# Designing an antibody Fv against an XRE family transcriptional regulator

The target is an XRE family transcriptional regulator: MSEPEQLSLGAVIRDARKERGWSQTALGEKSGVSRPTIARVESDSDVTTATLAKIAEALGLTLELKGRG

The starting Fv, with heavy (HC) and light (LC) chains each numbered sequentially: VH: EVQLVQSGAEVKKPGSSVKVSCKASGGSFRNSVFSWVRQAPGQGLEWMGGILPIYSLRNYAQKFQGRVTITADESTSTAYMELSSLRSEDTAVYYCAREDVGGNSGEGGQPSWGQGTLVTVSS VL: NFMLTQPHSVSESPGKTVTISCTRSSGSIGDNYIYWYQQRPGSAPTTVIYRYDKRPSGVPDRFSGSIDSSSNSASLTISGLKTEDEADYYCQSSGRYLSPWVFGGGTKLTVL

The two are predicted to dock like this:
Amino acid sequence: MSEPEQLSLGAVIRDARKERGWSQTALGEKSGVSRPTIARVESDSDVTTATLAKIAEALGLTLELKGRG
Amino acid sequence: EVQLVQSGAEVKKPGSSVKVSCKASGGSFRNSVFSWVRQAPGQGLEWMGGILPIYSLRNYAQKFQGRVTITADESTSTAYMELSSLRSEDTAVYYCAREDVGGNSGEGGQPSWGQGTLVTVSS
Amino acid sequence: NFMLTQPHSVSESPGKTVTISCTRSSGSIGDNYIYWYQQRPGSAPTTVIYRYDKRPSGVPDRFSGSIDSSSNSASLTISGLKTEDEADYYCQSSGRYLSPWVFGGGTKLTVL
């Protein structure tokens, strides 16, 4: 119970992972993505939409990117 | 102050679908989590799912997985919940709730609630 | 997954203090934020406590929230009880963003 964390996609992903009690390695295994890539996503580094979709799916979240984006 | 105004009451037949809207004013729509909660007559509150519009991320309660779809339209500042294959036990008041999650210290963190939408499923 | 347990009802006289408990069945009470909602008959819930112990603007300071790790519970305390406080009260647990919400079963507060 500590400092507020600013909203970012990485923060959302990390929060969802921690709620499940999963390590970054475990999320990587469940999503088919390497642990270093999980770490980059959680630190808000740019990754592909396909990578984000795999990670979201493993967390039971639905990611939908609409419009021209 | 943040306000949430929901669509009006509906009477539906079993097997049909209902789509409830929740129009938000004030605050940051895309940086809020919109959650849907229902309450059957004389019962407690039951979470159905939510959406974070900024990233188009959705999460559904396992009980409703496959029957519920939650969406958001940023251009109209409106969140939606659609429940399909309605049964009599789906008769309830459906609420939306909003929590702003984009602020630094979490200042806009308290949920605001819509007025509720009564959905009656009657055969 | 875990459950939150609240007493079904509590009662107390005007001017007194009441405490409503919310006990988490597994995991630690501090793993997720705790919220408290007041619901009067026929009305939507309103937030009286968010993120453990914070009050929204307009909520009187006689409402307070706390958590206790030794009993694995959260508490809503209402001091200086008024007849207008008579309502159902729900605790709720969630993470910051899109985590599932878990509600307690609700407590009917009667002010006699």

All structures and outcomes here are model predictions, and none has been tested in the lab.

Round 1. After HC Ile51 to Leu and HC Tyr55 to Phe, the binder is predicted to hold the target more tightly than the starting design does. Tyr55 lies against target Leu7, Ser8 and Leu9 and hydrogen-bonds to the Leu9 backbone. Phe gives up that bond, keeps those neighbours and adds target Val12, suggesting that this greasy patch suits a plain aromatic ring. Position 51 makes no stable contact either way, though it may share the credit. Both CDR-H2 substitutions carry forward as the current lead.

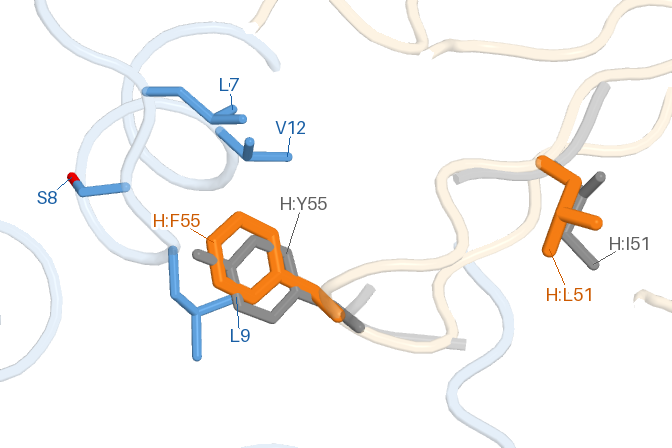
HC Tyr55 to Phe and Ile51 to Leu, with old side chains gray, new ones orange, and target Leu7, Ser8, Leu9 and Val12 blue. Throughout, dashed lines are the polar contacts of just the one model drawn; a bond that most other predictions lack is treated as absent in the text.

Round 2. The HC Phe55 to Leu variant seems, in the model, to bind far less strongly than the current lead. Phe spans target Leu7, Ser8, Leu9 and Val12, whereas with Leu the binder cannot be placed reliably. Hydrophobicity alone appears insufficient, and the ring's broad face probably matters.

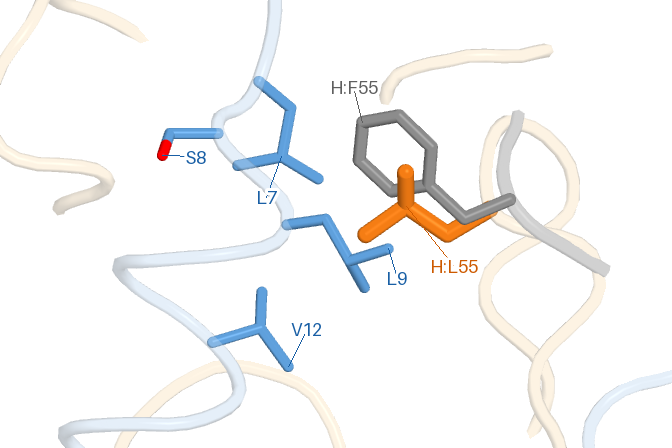
HC Phe55 to Leu beside target Leu7, Ser8, Leu9 and Val12.

Round 3. The complex bearing HC Leu52 to Val, LC Tyr33 to Asp, LC Lys54 to Ile and LC Tyr97 to Phe is predicted to be much looser than with the current lead. In CDR-L3, Phe97 still covers target Leu7, Ala11, Val12 and Asp15 but loses tyrosine's hydrogen bond to the Glu5 backbone. LC Asp33 drops the contact with target Met1, HC Val52 rests on target Leu7, and LC position 54 stays out of contact. The cost cannot be pinned on one substitution.

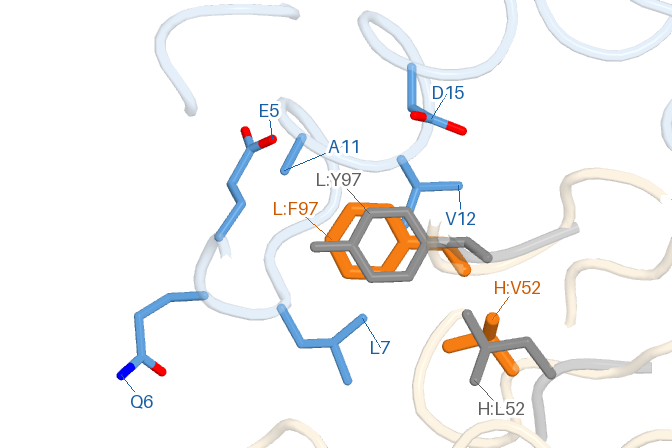
LC Tyr97 to Phe and HC Leu52 to Val with target Glu5, Leu7, Ala11, Val12 and Asp15.

Round 4. After HC Ser56 to Gly, LC Lys54 to Thr, LC Gly95 to Glu and LC Arg96 to Ser, the binder's predicted grip is far looser than the current lead's. In the lead, HC Ser56 pairs backbone to backbone with target Glu64, and LC Arg96 touches target Pro4. The variant has no dependable placement. Adding a glycine to one loop and removing one from another may disturb their shapes.

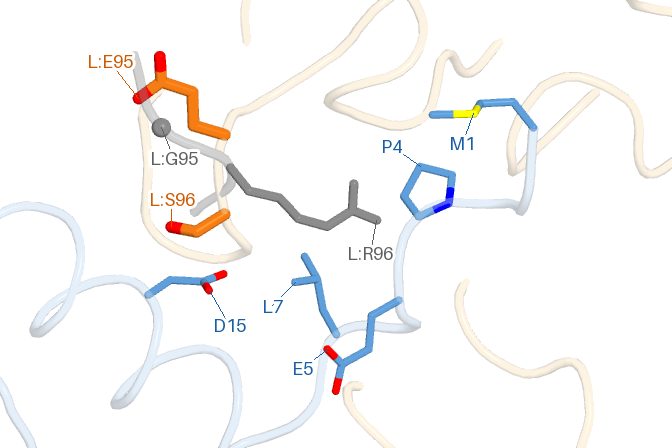
LC Arg96 to Ser and Gly95 to Glu with target Met1, Pro4, Glu5, Leu7 and Asp15.

Round 5. The LC Tyr97 to Ala variant is predicted to bind far more weakly than the current lead. A methyl group cannot span target Leu7, Ala11, Val12 and Asp15 as the ring does, and no convincing complex emerges. This lone substitution points to Tyr97 as an anchor.

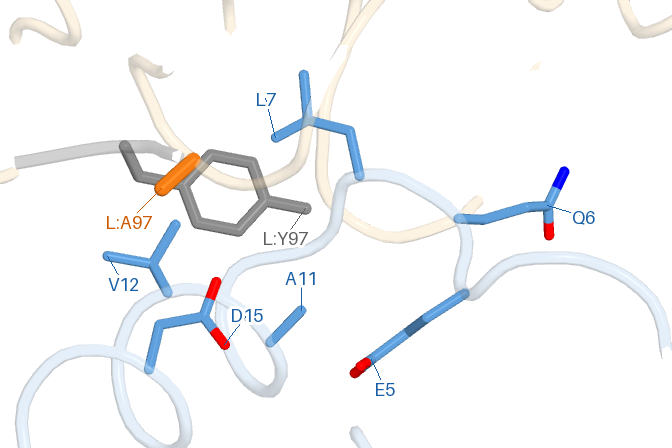
LC Tyr97 to Ala facing target Glu5, Leu7, Ala11, Val12 and Asp15.

Round 6. The modelled complex with HC Phe55 to Trp is much looser than with the current lead. Trp keeps target Leu7, Ser8 and Leu9 but loses Val12, and light-chain contacts with target Met1 disappear. Since Leu also fares poorly, the site seems to select for shape, with Phe the closest fit.

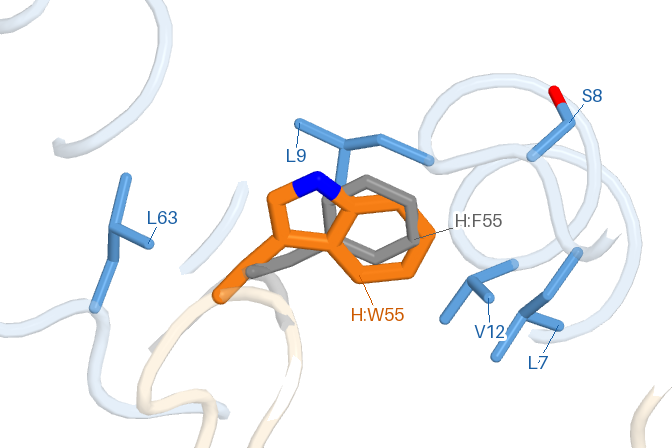
HC Phe55 to Trp among target Leu7, Ser8, Leu9, Val12 and Leu63.

Round 7. After HC Leu57 to Tyr, LC Asn32 to Lys, LC Arg96 to Trp and LC Tyr97 to Glu, the binder is expected to hold on far more loosely than the current lead. In the lead, HC Leu57 meets target Leu63 and LC Asn32 hydrogen-bonds to target Glu19; the variant's contacts are too uncertain to read. Replacing the Tyr97 ring with a negative charge beside target Asp15 is one plausible cause.

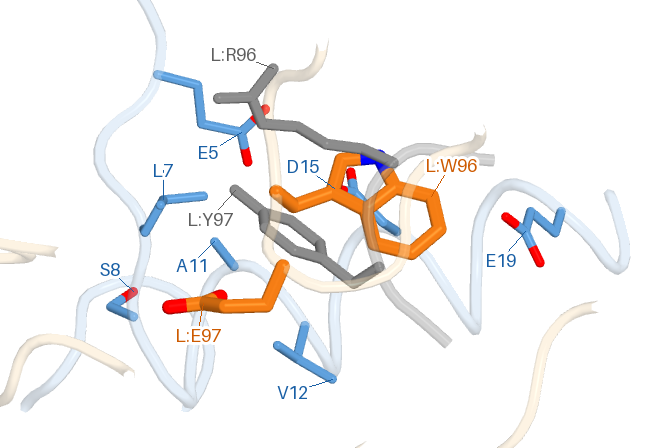
LC Tyr97 to Glu and Arg96 to Trp with target Leu7, Ala11, Val12, Asp15 and Glu19.

Round 8. The HC Arg58 to Ala variant appears, by prediction, to bind more strongly than the current lead. Ala surrenders a salt bridge to target Glu64 but keeps the backbone hydrogen bond to Thr62. HC Leu52 now settles against target Leu7 and Val12, and HC Tyr60 against target Thr62, although light-chain hydrogen bonds to target Met1 and Glu19 are lost. Trimming the long side chain may let CDR-H2 sit closer. Ala58 joins the lead.

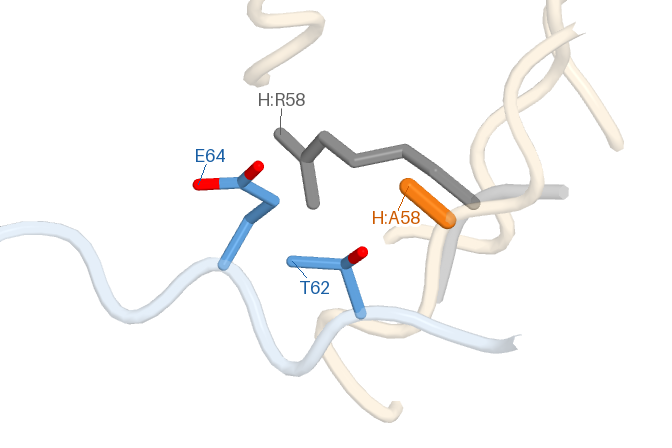
HC Arg58 to Ala beside target Thr62 and Glu64.

Round 9. The complex with LC Arg96 to Lys is computed to be looser than with the current lead. Both positive side chains lie against target Asp15. Elsewhere, HC Leu52 loses target Leu7 and HC Tyr60 loses target Glu64, but the local contacts do not explain the decline.

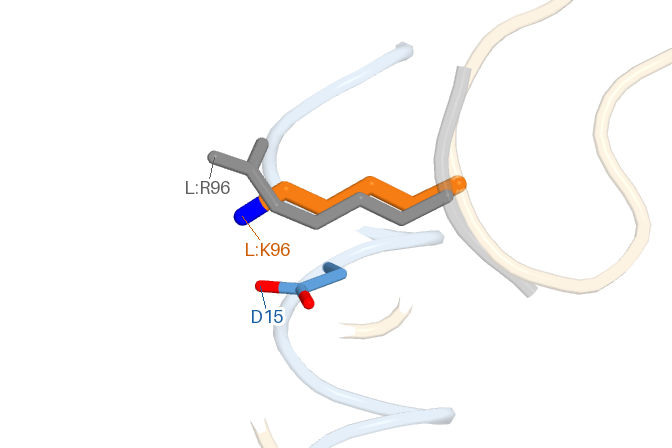
LC Arg96 to Lys next to target Asp15.

Round 10. After HC Val33 to Tyr, HC Ser56 to Asn, HC Gly102 to Ser and LC Tyr97 to Thr, the predicted hold is much weaker than the current lead's. The binder docks differently, with HC Tyr33 on target Leu7. LC Thr97 touches target Val12 and hydrogen-bonds to Asp15 but misses Leu7 and Ala11, while HC Asn56 lacks the backbone bond to target Glu64. Either loss could contribute.

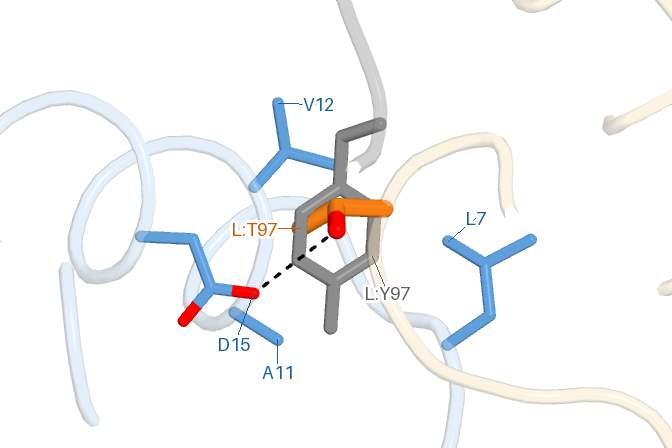
LC Tyr97 to Thr with target Leu7, Ala11, Val12 and Asp15.

Round 11. The variant with LC Tyr97 to Leu and LC Pro100 to Asn seems, in the model, to bind far less strongly than the current lead. It finds no trustworthy docking position. Leu may cover the target's helix less well than the ring, and Pro100, which only grazes target Glu19, may help shape CDR-L3.

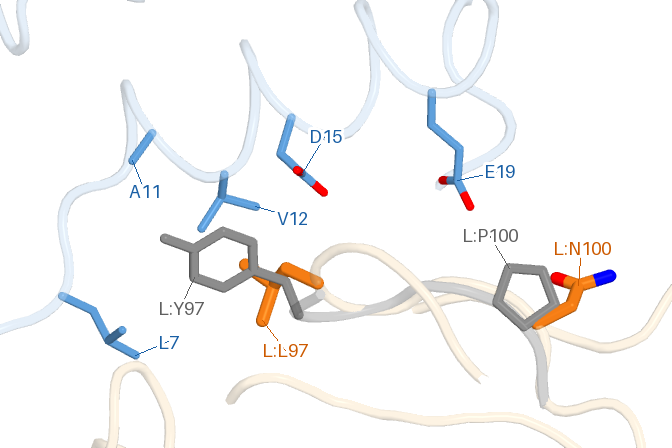
LC Tyr97 to Leu and Pro100 to Asn, overlaid on the earlier design's pose, with target Leu7, Ala11, Val12, Asp15 and Glu19.

Round 12. The complex bearing HC Arg30 to Asp, HC Phe55 to Leu, HC Asn59 to Phe and LC Ser99 to His is predicted to be far looser than with the current lead. In the lead, HC Asn59 rests on target Leu61 and LC Ser99 hydrogen-bonds to target Glu19. The variant's arrangement is unresolved, and round 2 suggests that Leu55 alone could account for this.

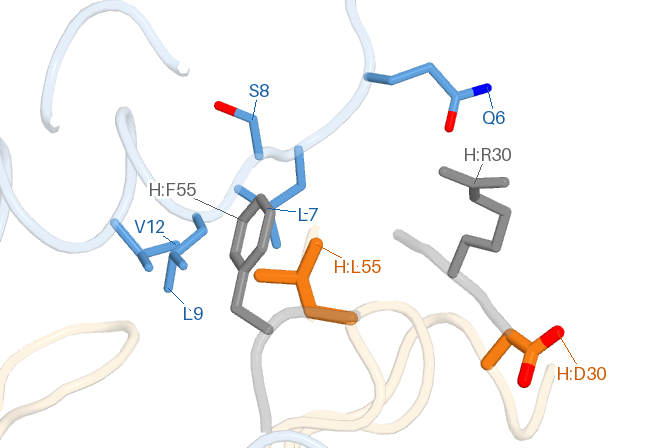
HC Phe55 to Leu and Arg30 to Asp with target Gln6, Leu7, Ser8, Leu9 and Val12.

Round 13. After HC Gly103 to Lys, the binder is predicted to hold on about as tightly as the current lead. This CDR-H3 glycine only brushes target Glu5, and Lys finds no lasting partner. The two heavy-chain contacts lost in round 9 vanish here too, so they seem dispensable. The lead keeps Gly103.

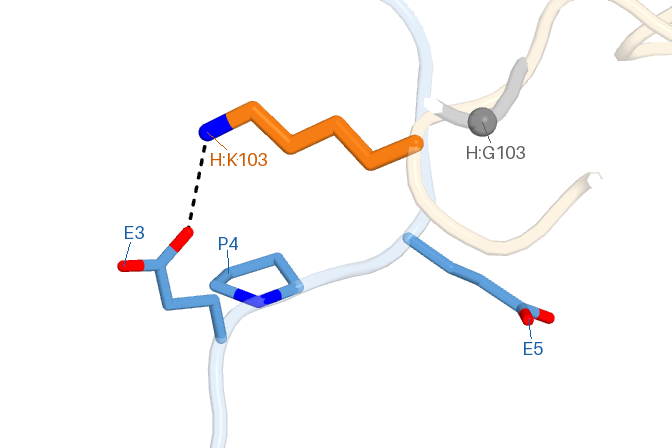
HC Gly103 to Lys with target Glu3, Pro4 and Glu5.

Round 14. The variant with HC Pro53 to Val, HC Ser105 to Lys, LC Asn32 to Lys and LC Pro100 to Arg is expected to bind more strongly than the current lead. LC Asn32 has no steady partner by this stage, whereas Lys forms a salt bridge with target Glu19, which loses its hydrogen bond to LC Ser99. The other new residues make no stable contact, so the charge pair is a plausible explanation, though it is not tested alone. All four carry forward.

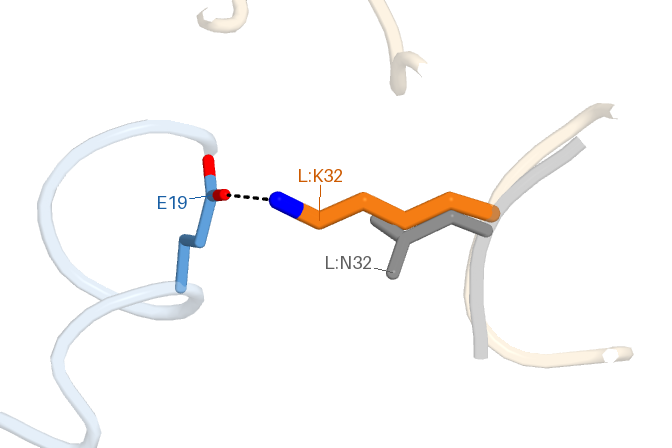
LC Asn32 to Lys beside target Glu19.

Round 15. The modelled complex with HC Asn31 to Phe, HC Leu57 to Trp, HC Ala58 to Val and HC Val101 to Ser is far looser than with the current lead. In the lead, Asn31 and, faintly, Val101 touch target Leu7, while Leu57 and Ala58 run along target Leu63 and Thr62. The variant cannot be positioned with confidence, perhaps because extra bulk crowds that backbone pairing.

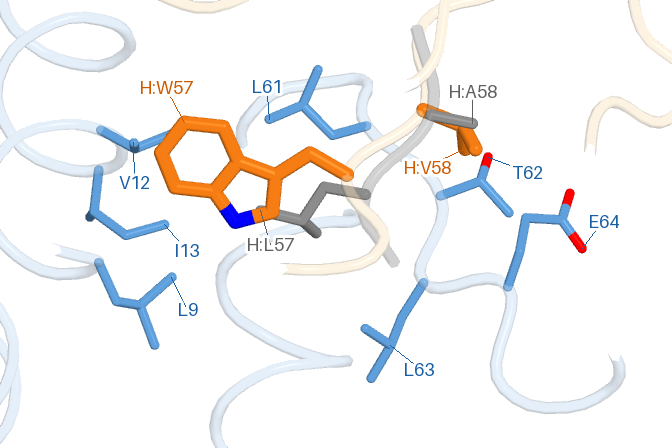
HC Leu57 to Trp and Ala58 to Val, overlaid on the earlier design's pose, with target Leu9, Val12, Ile13 and Leu61 through Glu64.

The best design overall comes from round 14 and is predicted to bind far more strongly than the start. It carries HC Leu51, Val53, Phe55, Ala58 and Lys105, plus LC Lys32 and Arg100.

Its sequence: VH: EVQLVQSGAEVKKPGSSVKVSCKASGGSFRNSVFSWVRQAPGQGLEWMGGLLVIFSLANYAQKFQGRVTITADESTSTAYMELSSLRSEDTAVYYCAREDVGGNKGEGGQPSWGQGTLVTVSS VL: NFMLTQPHSVSESPGKTVTISCTRSSGSIGDKYIYWYQQRPGSAPTTVIYRYDKRPSGVPDRFSGSIDSSSNSASLTISGLKTEDEADYYCQSSGRYLSRWVFGGGTKLTVL

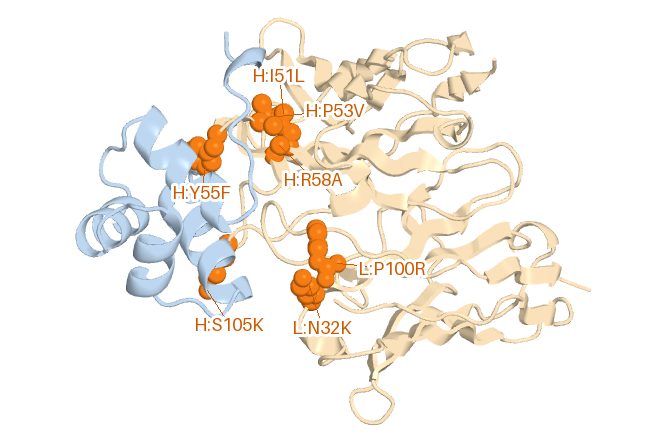
The final complex, with the target pale blue, the binder pale orange and side chains that differ from the start as orange spheres.

The predictions favor two aromatic anchors around target Leu7 and Val12: Phe at HC 55 and Tyr at LC 97. They also favor a CDR-H2 that follows target Leu61 through Glu64, with backbone hydrogen bonds from small residues at HC 56 (Ser) and 58 (Ala), and packing from HC Leu57, Asn59 and nearby Tyr60. Positive side chains appear to suit the helix's acidic residues, with LC Arg96 preferred over Lys at target Asp15, and LC Lys32 pairing with target Glu19.

They argue against Leu or Trp at HC 55, against removing the ring at LC 97 and, more tentatively, against extra bulk at HC 57 and 58. A salt bridge is not always worth keeping: at HC 58, the predictions prefer a small side chain to the charge pair.